# Side-chain replacements in a minibinder against an Asgard Amphi-Trp protein

The target was an Amphi-Trp domain-containing protein from the Asgard group.

Target sequence: MDIDQFEFEEELTQNALADLLEKVADEIRKGESLELPMPSLREGVITLPLNEPIETGIEVKLRKSKIRLNIALGWTRFDFAEVGD

Starting binder sequence: MATTYFFTITVPIPVLDDDDDDDDDDETWRAYIPADDDDDDGGSSWADKFTDALRQAKDFIEDKIRRKLS

Folding the sequences together gives this model.
């Protein structure tokens, strides 16, 4: 079993954050794939295959003079060909 | 083969004033949407729960910003 982890951390304007969250919600509602910003990649995005069920955690931390919104998504996808043991 | 994906989005929101020097007491708001939450729900979707949780997070953020300014 493999585990792939991806992180996106950037300060976003209020509008950019709202756009990102709306995009994430829309793509998960469709259930095909999730395209997320990944500035470290040449294309600036990464596309992840979705599979239900999706576990979600949302966290807002207040630390010193900063507020940090953290959203964690997790799911497991099986290979579309059944893997013969 | 099974692959588990984790994606974390972190958005730091700078507060206008950094007058909080005794910040050992972190405040945390959390919402959790379990993977199997739709078994008897009848109509609520993940997207609906996500949006509602974001609204609550927004309210929490606004309240904390307002308190620091006052």
């Amino acid at each position: 079993m493999d585990i792939d982890q991806f992180e996106f951390e950037e300060e976003l304007t209020q509008n950019a954050l709202a756009d990102l969250l709306e995009k994430v919600a829309d793509e998960i509602r469709k259930g095909e794939s999730l395209e997320l910003p990944m500035p470290s990649l040449r294309e600036g995005v990464i596309t992840l295959p979705l599979n239900e069920p999706i576990e979600t955690g949302i966290e807002v931390k207040l630390r010193k003079s900063k507020i940090r919104l953290n959203i964690a998504l997790g799911w497991t996808r099986f290979d579309f060909a059944e893997v013969g043991d | 083969m099974a692959t588990t994906y984790f994606f974390t989005i972190t958005v730091p929101i700078p507060v206008l004033d950094d007058d909080d020097d005794d910040d050992d007491d972190d405040e945390t708001w959390r919402a959790y949407i379990p993977a199997d939450d739709d078994d008897d729900d009848g109509g609520s979707s993940w997207a609906d729960k996500f949006t509602d949780a974001l609204r609550q997070a927004k309210d929490f953020i606004e309240d904390k910003i307002r308190r620091k300014l006052s």

All structures and outcomes reported here were predicted by computation, and none was measured experimentally.

## 1. Binder positions 9 and 60

With the starting design as the reference, this variant had arginine in place of Ile9 and tyrosine in place of Phe60. Ile9, on the binder's first strand, lay against target Phe8 and Leu20 and paired with the backbone of target Ile71. Phe60, on the helix, touched target Val60.

The pair was notable because it was predicted to impair binding severely. No reliable complex was obtained. Placing a charge among nonpolar side chains at position 9 was a plausible cause, although the replacements were not tested separately.

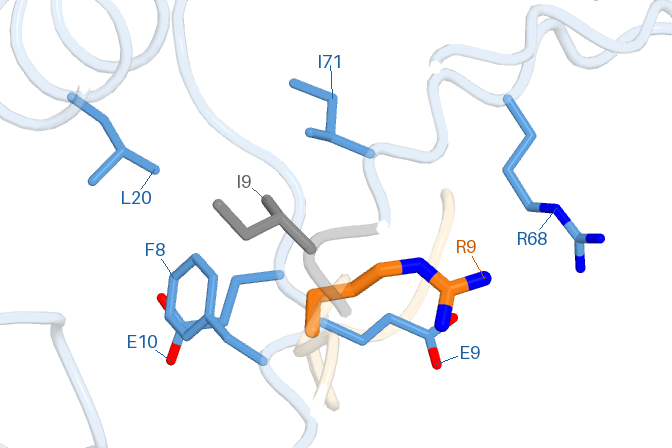
Arginine (orange) in place of binder Ile9 (gray), overlaid on the reference pose, with target residues including Phe8, Leu20 and Ile71 in blue. Here and below, any dashes link polar atoms that lie close in one sampled model; the text counts only contacts that most of the models share.

## 2. Binder position 31

Glutamine was introduced in place of Ala31, a second-strand residue that hydrogen-bonded to target Ile58 through the backbone.

The variant roughly kept its predicted affinity and was not adopted. Gln31 made the same backbone bond and added no side-chain contact, which probably explained the tolerance.

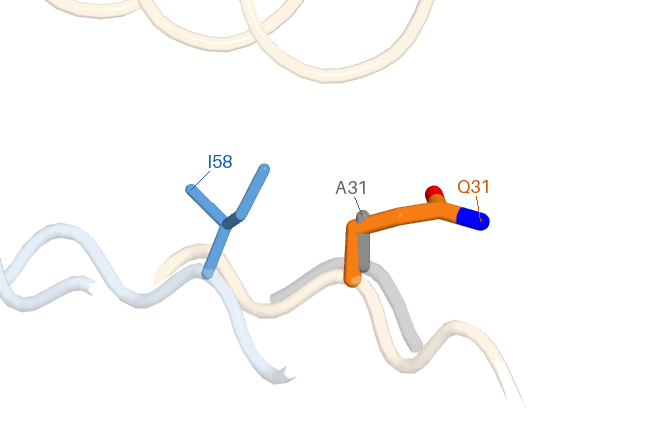
Glutamine in place of binder Ala31, beside target Ile58.

## 3. Binder positions 5 and 29

This variant carried valine in place of Tyr5 and histidine in place of Trp29. Tyr5 contacted target Asp4, Leu48, Pro49, Trp75 and Arg77, while Trp29 rested on target Ile58 and Val60.

In our computational screen, the pair was predicted to weaken binding greatly. The binder could not be placed with confidence. Both replacements shrank large aromatic side chains, so lost packing at either site could have been responsible.

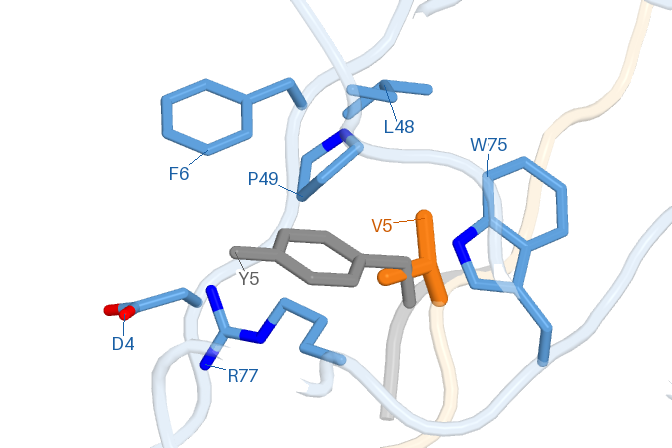
Valine in place of binder Tyr5, with target Asp4, Leu48, Pro49, Trp75 and Arg77.

## 4. Binder position 5

Arginine was tested alone in place of Tyr5, which paired with the backbone of target Trp75 and lay against that residue, Leu48 and Pro49.

The replacement was informative because it sharply impaired modelled binding. No dependable binding mode emerged. The site apparently suited an aromatic ring better than a flexible, charged chain, which target Arg77 may also have repelled.

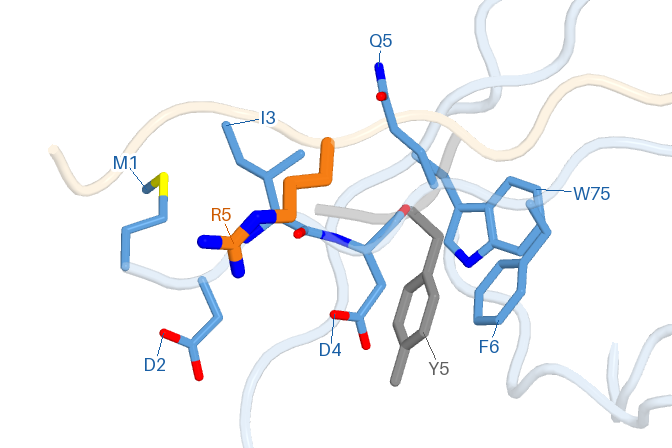
Arginine in place of binder Tyr5, overlaid on the reference pose, with target Asp4, Phe6 and Trp75.

## 5. Binder position 50

Valine was introduced in place of Phe50, which reached from the binder helix to target Ala25, Thr56 and Ile58.

The variant retained about the same computed affinity, and the reference stood. Val50 touched target Ile28 and Thr56, while binder Thr51 and Leu54 took up contact with target Ala25. This repacking may have compensated for the missing ring.

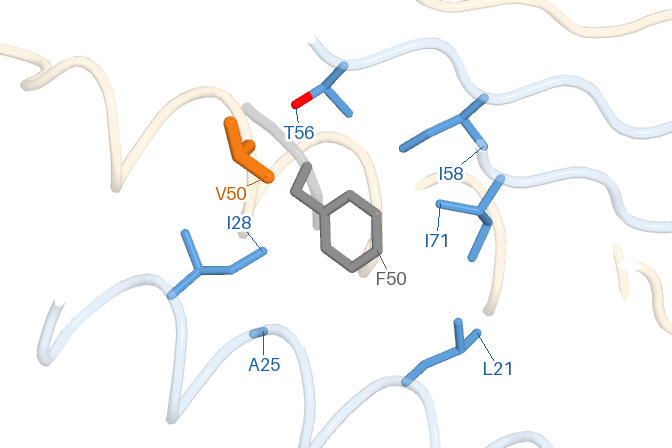
Valine in place of binder Phe50, with target Ala25, Ile28, Thr56 and Ile58.

## 6. Binder position 3

This variant had proline in place of Thr3, a first-strand residue that touched target Asp2 and shared a backbone hydrogen bond with target Arg77.

The screen predicted weaker binding. Pro3 kept those contacts, but binder Met1 and Ala2 lost their backbone bonds to target Asp79 and Asp2, respectively. Proline lacks an amide hydrogen and restricts backbone geometry, so it probably frayed the end of the strand.

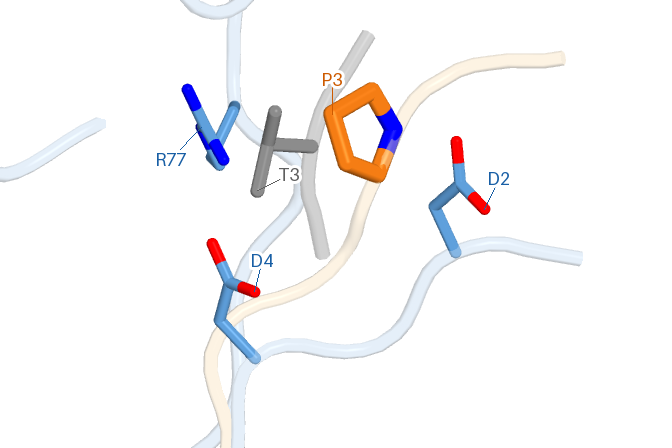
Proline in place of binder Thr3, with target Asp2, Asp4 and Arg77.

## 7. Binder positions 12 and 64

Tyrosine was introduced in place of Pro12, together with leucine in place of Lys64. Pro12, on the first strand, touched target Glu11, and Lys64, on the helix, touched target Leu62.

The pair merited attention because it improved predicted binding, and the variant became the reference. Tyr12 formed backbone hydrogen bonds with target Glu10 and Leu12, hydrogen-bonded to Glu9, and lay against Glu9, Glu11, Lys66 and Arg68. Leu64 reached target Ile67 as well as Leu62. Fuller strand pairing and added nonpolar packing were both plausible contributors, but their effects could not be separated.

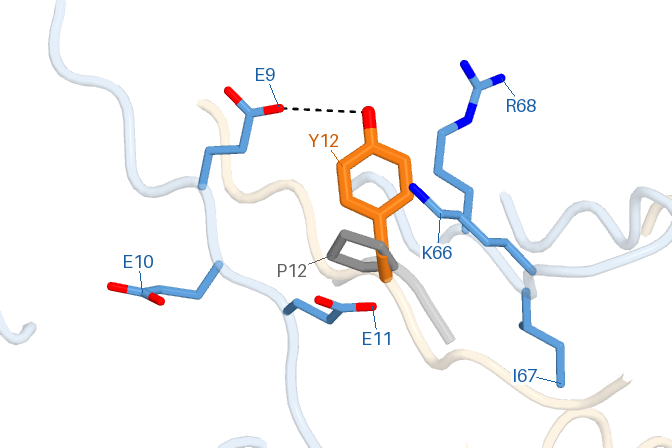
Tyrosine in place of binder Pro12, with target Glu9, Glu10, Glu11, Lys66 and Arg68.

## 8. Binder position 54

Aspartate was tested in place of Leu54, a helix residue that rested against target Val24 in the reference.

The variant lost much of its predicted affinity. No trustworthy complex was available for inspection. The likely cause was the cost of burying a carboxylate against a nonpolar face of the target helix.

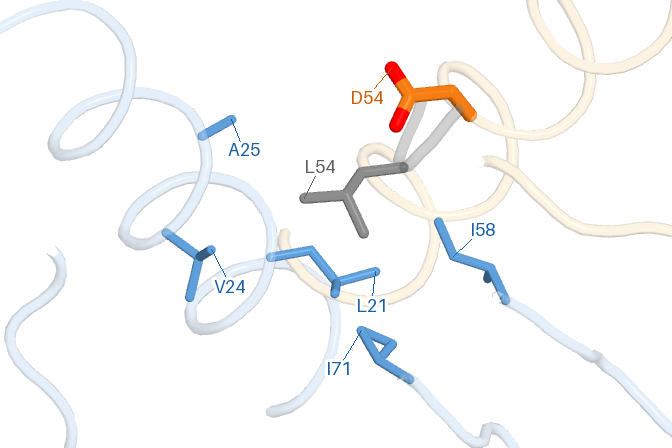
Aspartate in place of binder Leu54, overlaid on the reference pose, with target Leu21, Val24, Ile58 and Ile71.

## 9. Binder positions 7 and 46

This variant carried leucine in place of Phe7 and tyrosine in place of Trp46. Phe7, on the first strand, contacted target Phe6, Leu36, Leu48 and Trp75. Trp46, on the helix, touched target Ile28, Leu50, Glu52 and Ile54 and hydrogen-bonded to Thr56.

In our screen, the pair was predicted to strengthen binding, and both replacements were carried forward. Leu7 kept the earlier contacts and added packing against target Leu73. Tyr46 preserved the bond to target Thr56 and also packed against it, but no longer reached Leu50. Either smaller side chain may have fitted its site more comfortably.

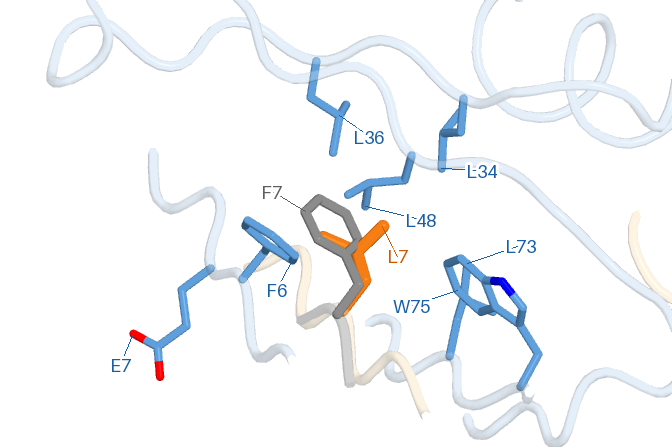
Leucine in place of binder Phe7, with target Phe6, Leu36, Leu48, Leu73 and Trp75.

## 10. Binder position 1

Serine was introduced in place of Met1, whose backbone paired with target Asp79.

The replacement was of interest because it improved computed binding, and it joined the reference. Ser1 made the same backbone bond, while binder Tyr46 lost its packing against target Thr56. These contacts did not explain the gain.

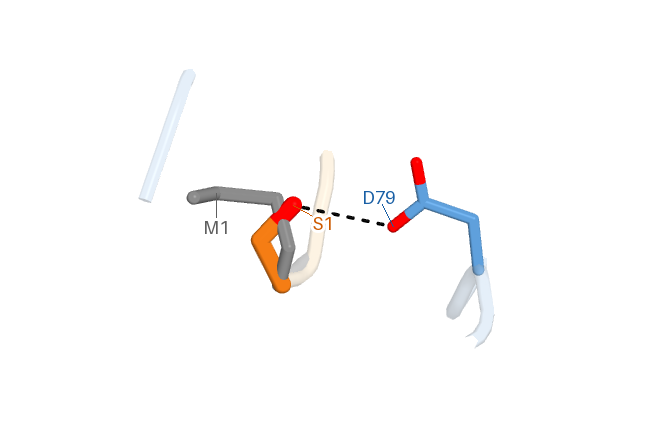
Serine in place of binder Met1, beside target Asp79.

## 11. Binder positions 33 and 53

This variant had threonine in place of Ile33 and leucine in place of Ala53. Ile33, on the second strand, lay against target Thr56 and paired with its backbone. Ala53, on the helix, only grazed target Ile58.

The variant suffered a large loss of predicted affinity. Thr33 added a hydrogen bond to the backbone of target Thr56, and Leu53 contacted target Thr56 and Ile58. However, binder Tyr32 lost its hydrogen bond and packing with target Glu55, and binder Tyr46 lost contact with target Ile28. Crowding by leucine or the polarity of threonine may have disturbed these neighbours.

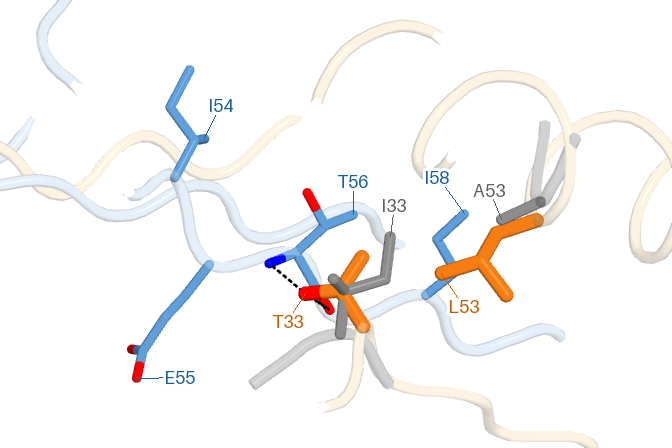
Threonine in place of binder Ile33 and leucine in place of binder Ala53, with target Ile54, Glu55, Thr56 and Ile58.

## 12. Binder position 7

Phenylalanine was put back in place of Leu7, which contacted target Phe6, Leu36, Leu48, Leu73 and Trp75.

The reversion was predicted to weaken binding, so leucine stayed. Phe7 reached target Phe8 and Met38 but did not pack against Leu73 or Trp75, suggesting that the branched side chain matched the pocket better. This comparison isolated a benefit of Leu7, while leaving the contribution of binder Tyr46 unresolved.

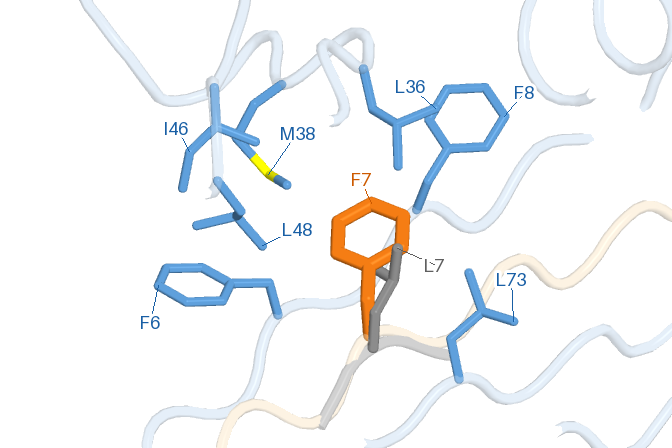
Phenylalanine in place of binder Leu7, with target Phe6, Phe8, Leu36, Met38, Leu48 and Leu73.

## 13. Binder positions 17 and 58

Proline was introduced in place of Asp17, and tryptophan in place of Lys58. Asp17 lay in a loop without persistent target contact, and Lys58, on the helix, only brushed target Ala18.

The pair was instructive because it scarcely moved predicted binding, and it was not retained. Pro17 remained unengaged, whereas Trp58 lay against target Gln14, Leu17 and Ala18. The added packing brought no evident net benefit.

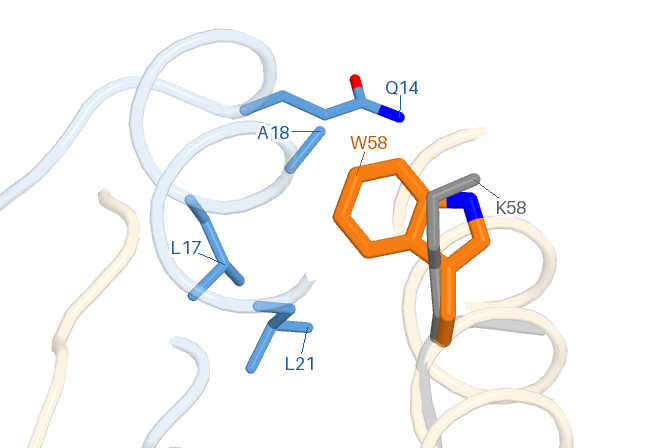
Tryptophan in place of binder Lys58, with target Gln14, Leu17, Ala18 and Leu21.

## 14. Binder position 44

Lysine was tested in place of Ser44, a loop residue with no lasting contact with the target.

The variant essentially kept its modelled affinity and was not adopted. Lys44 also found no stable partner, so its charge probably stayed in solvent.

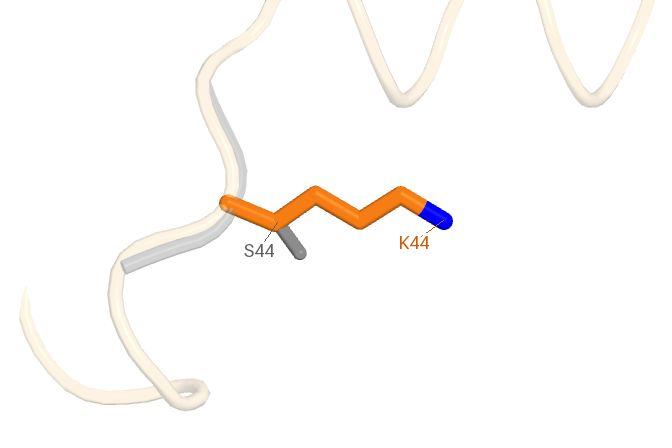
Lysine in place of binder Ser44, with no target residue close enough to show.

## 15. Binder position 37

Alanine was introduced in place of Asp37, another loop residue that did not consistently touch the target.

In our screen, the replacement was predicted to leave binding about the same, and the reference was kept. The contacts were unchanged, suggesting that this carboxylate contributed little to the interface.

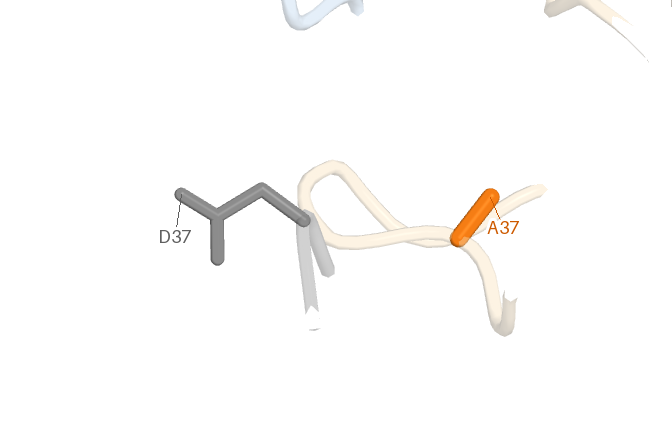
Alanine in place of binder Asp37, with the reference overlaid on the variant's pose and no target residue near enough to show.

## 16. Binder position 7

This variant carried tyrosine in place of Leu7, which sat among target Phe6, Leu36, Leu48, Leu73 and Trp75.

The replacement was noteworthy because it impaired predicted binding. Tyr7 hydrogen-bonded to the backbone of target Pro37 but gave up packing against Leu73 and Trp75. Binder Ile9 also lost contact with target Phe8 and Leu36. As with phenylalanine, the ring appeared to fit less well than leucine, and the new bond evidently did not compensate.

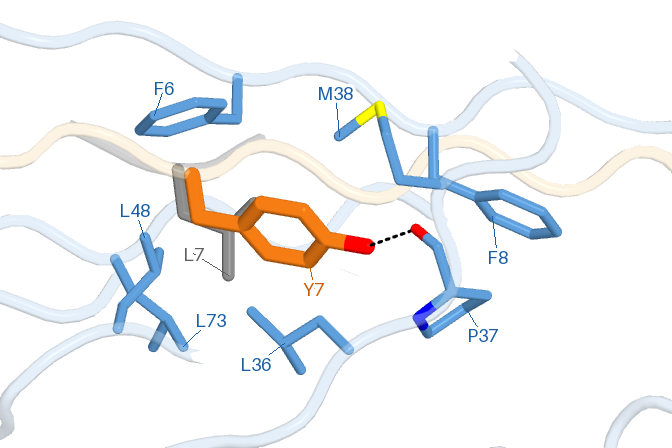
Tyrosine in place of binder Leu7, with target Phe6, Leu36, Pro37, Leu48 and Leu73.

## Final design and target preferences

The best design was variant 10, which differed from the start by Ser1, Leu7, Tyr12, Tyr46 and Leu64. Its predicted binding was far better than that of the starting design, and its interface was modelled with confidence.

Final binder sequence: SATTYFLTITVYIPVLDDDDDDDDDDETWRAYIPADDDDDDGGSSYADKFTDALRQAKDFIEDLIRRKLS

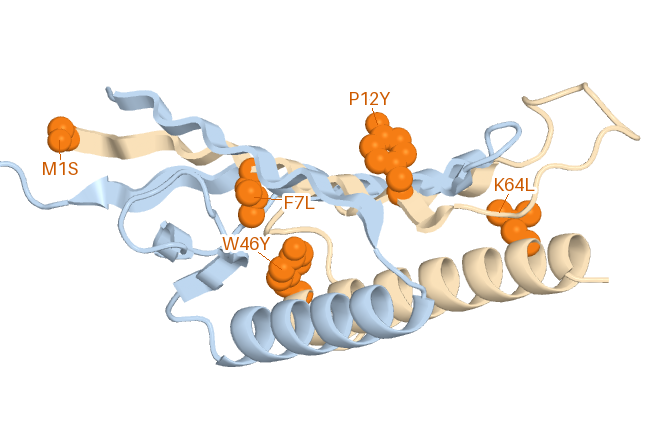
The final complex, with the target in pale blue, the binder in pale orange and the side chains that differ from the start as orange spheres.

The predictions favored a first binder strand paired on both edges, with target Asp2 to Leu12 on one side and Ile67 to Asp79 on the other. A second strand paired along target Thr56 to Val60, and the helix covered nonpolar target residues.

Single replacements supported an aromatic residue at binder position 5, leucine over phenylalanine or tyrosine at 7, a nonpolar residue at 54 and, for unclear reasons, serine over methionine at 1. Evidence for binder Tyr12 with Leu64, and for retaining Ile9, Trp29, Ile33, Ala53 and Phe60, came only from paired replacements and was less certain. Binder positions 17, 31, 37, 44, 50 and 58 tolerated the changes tried.

The predictions disfavored charges at the nonpolar sites, proline at position 3 of the paired strand, and new contacts gained at the expense of packing around position 7 or the end of the second strand.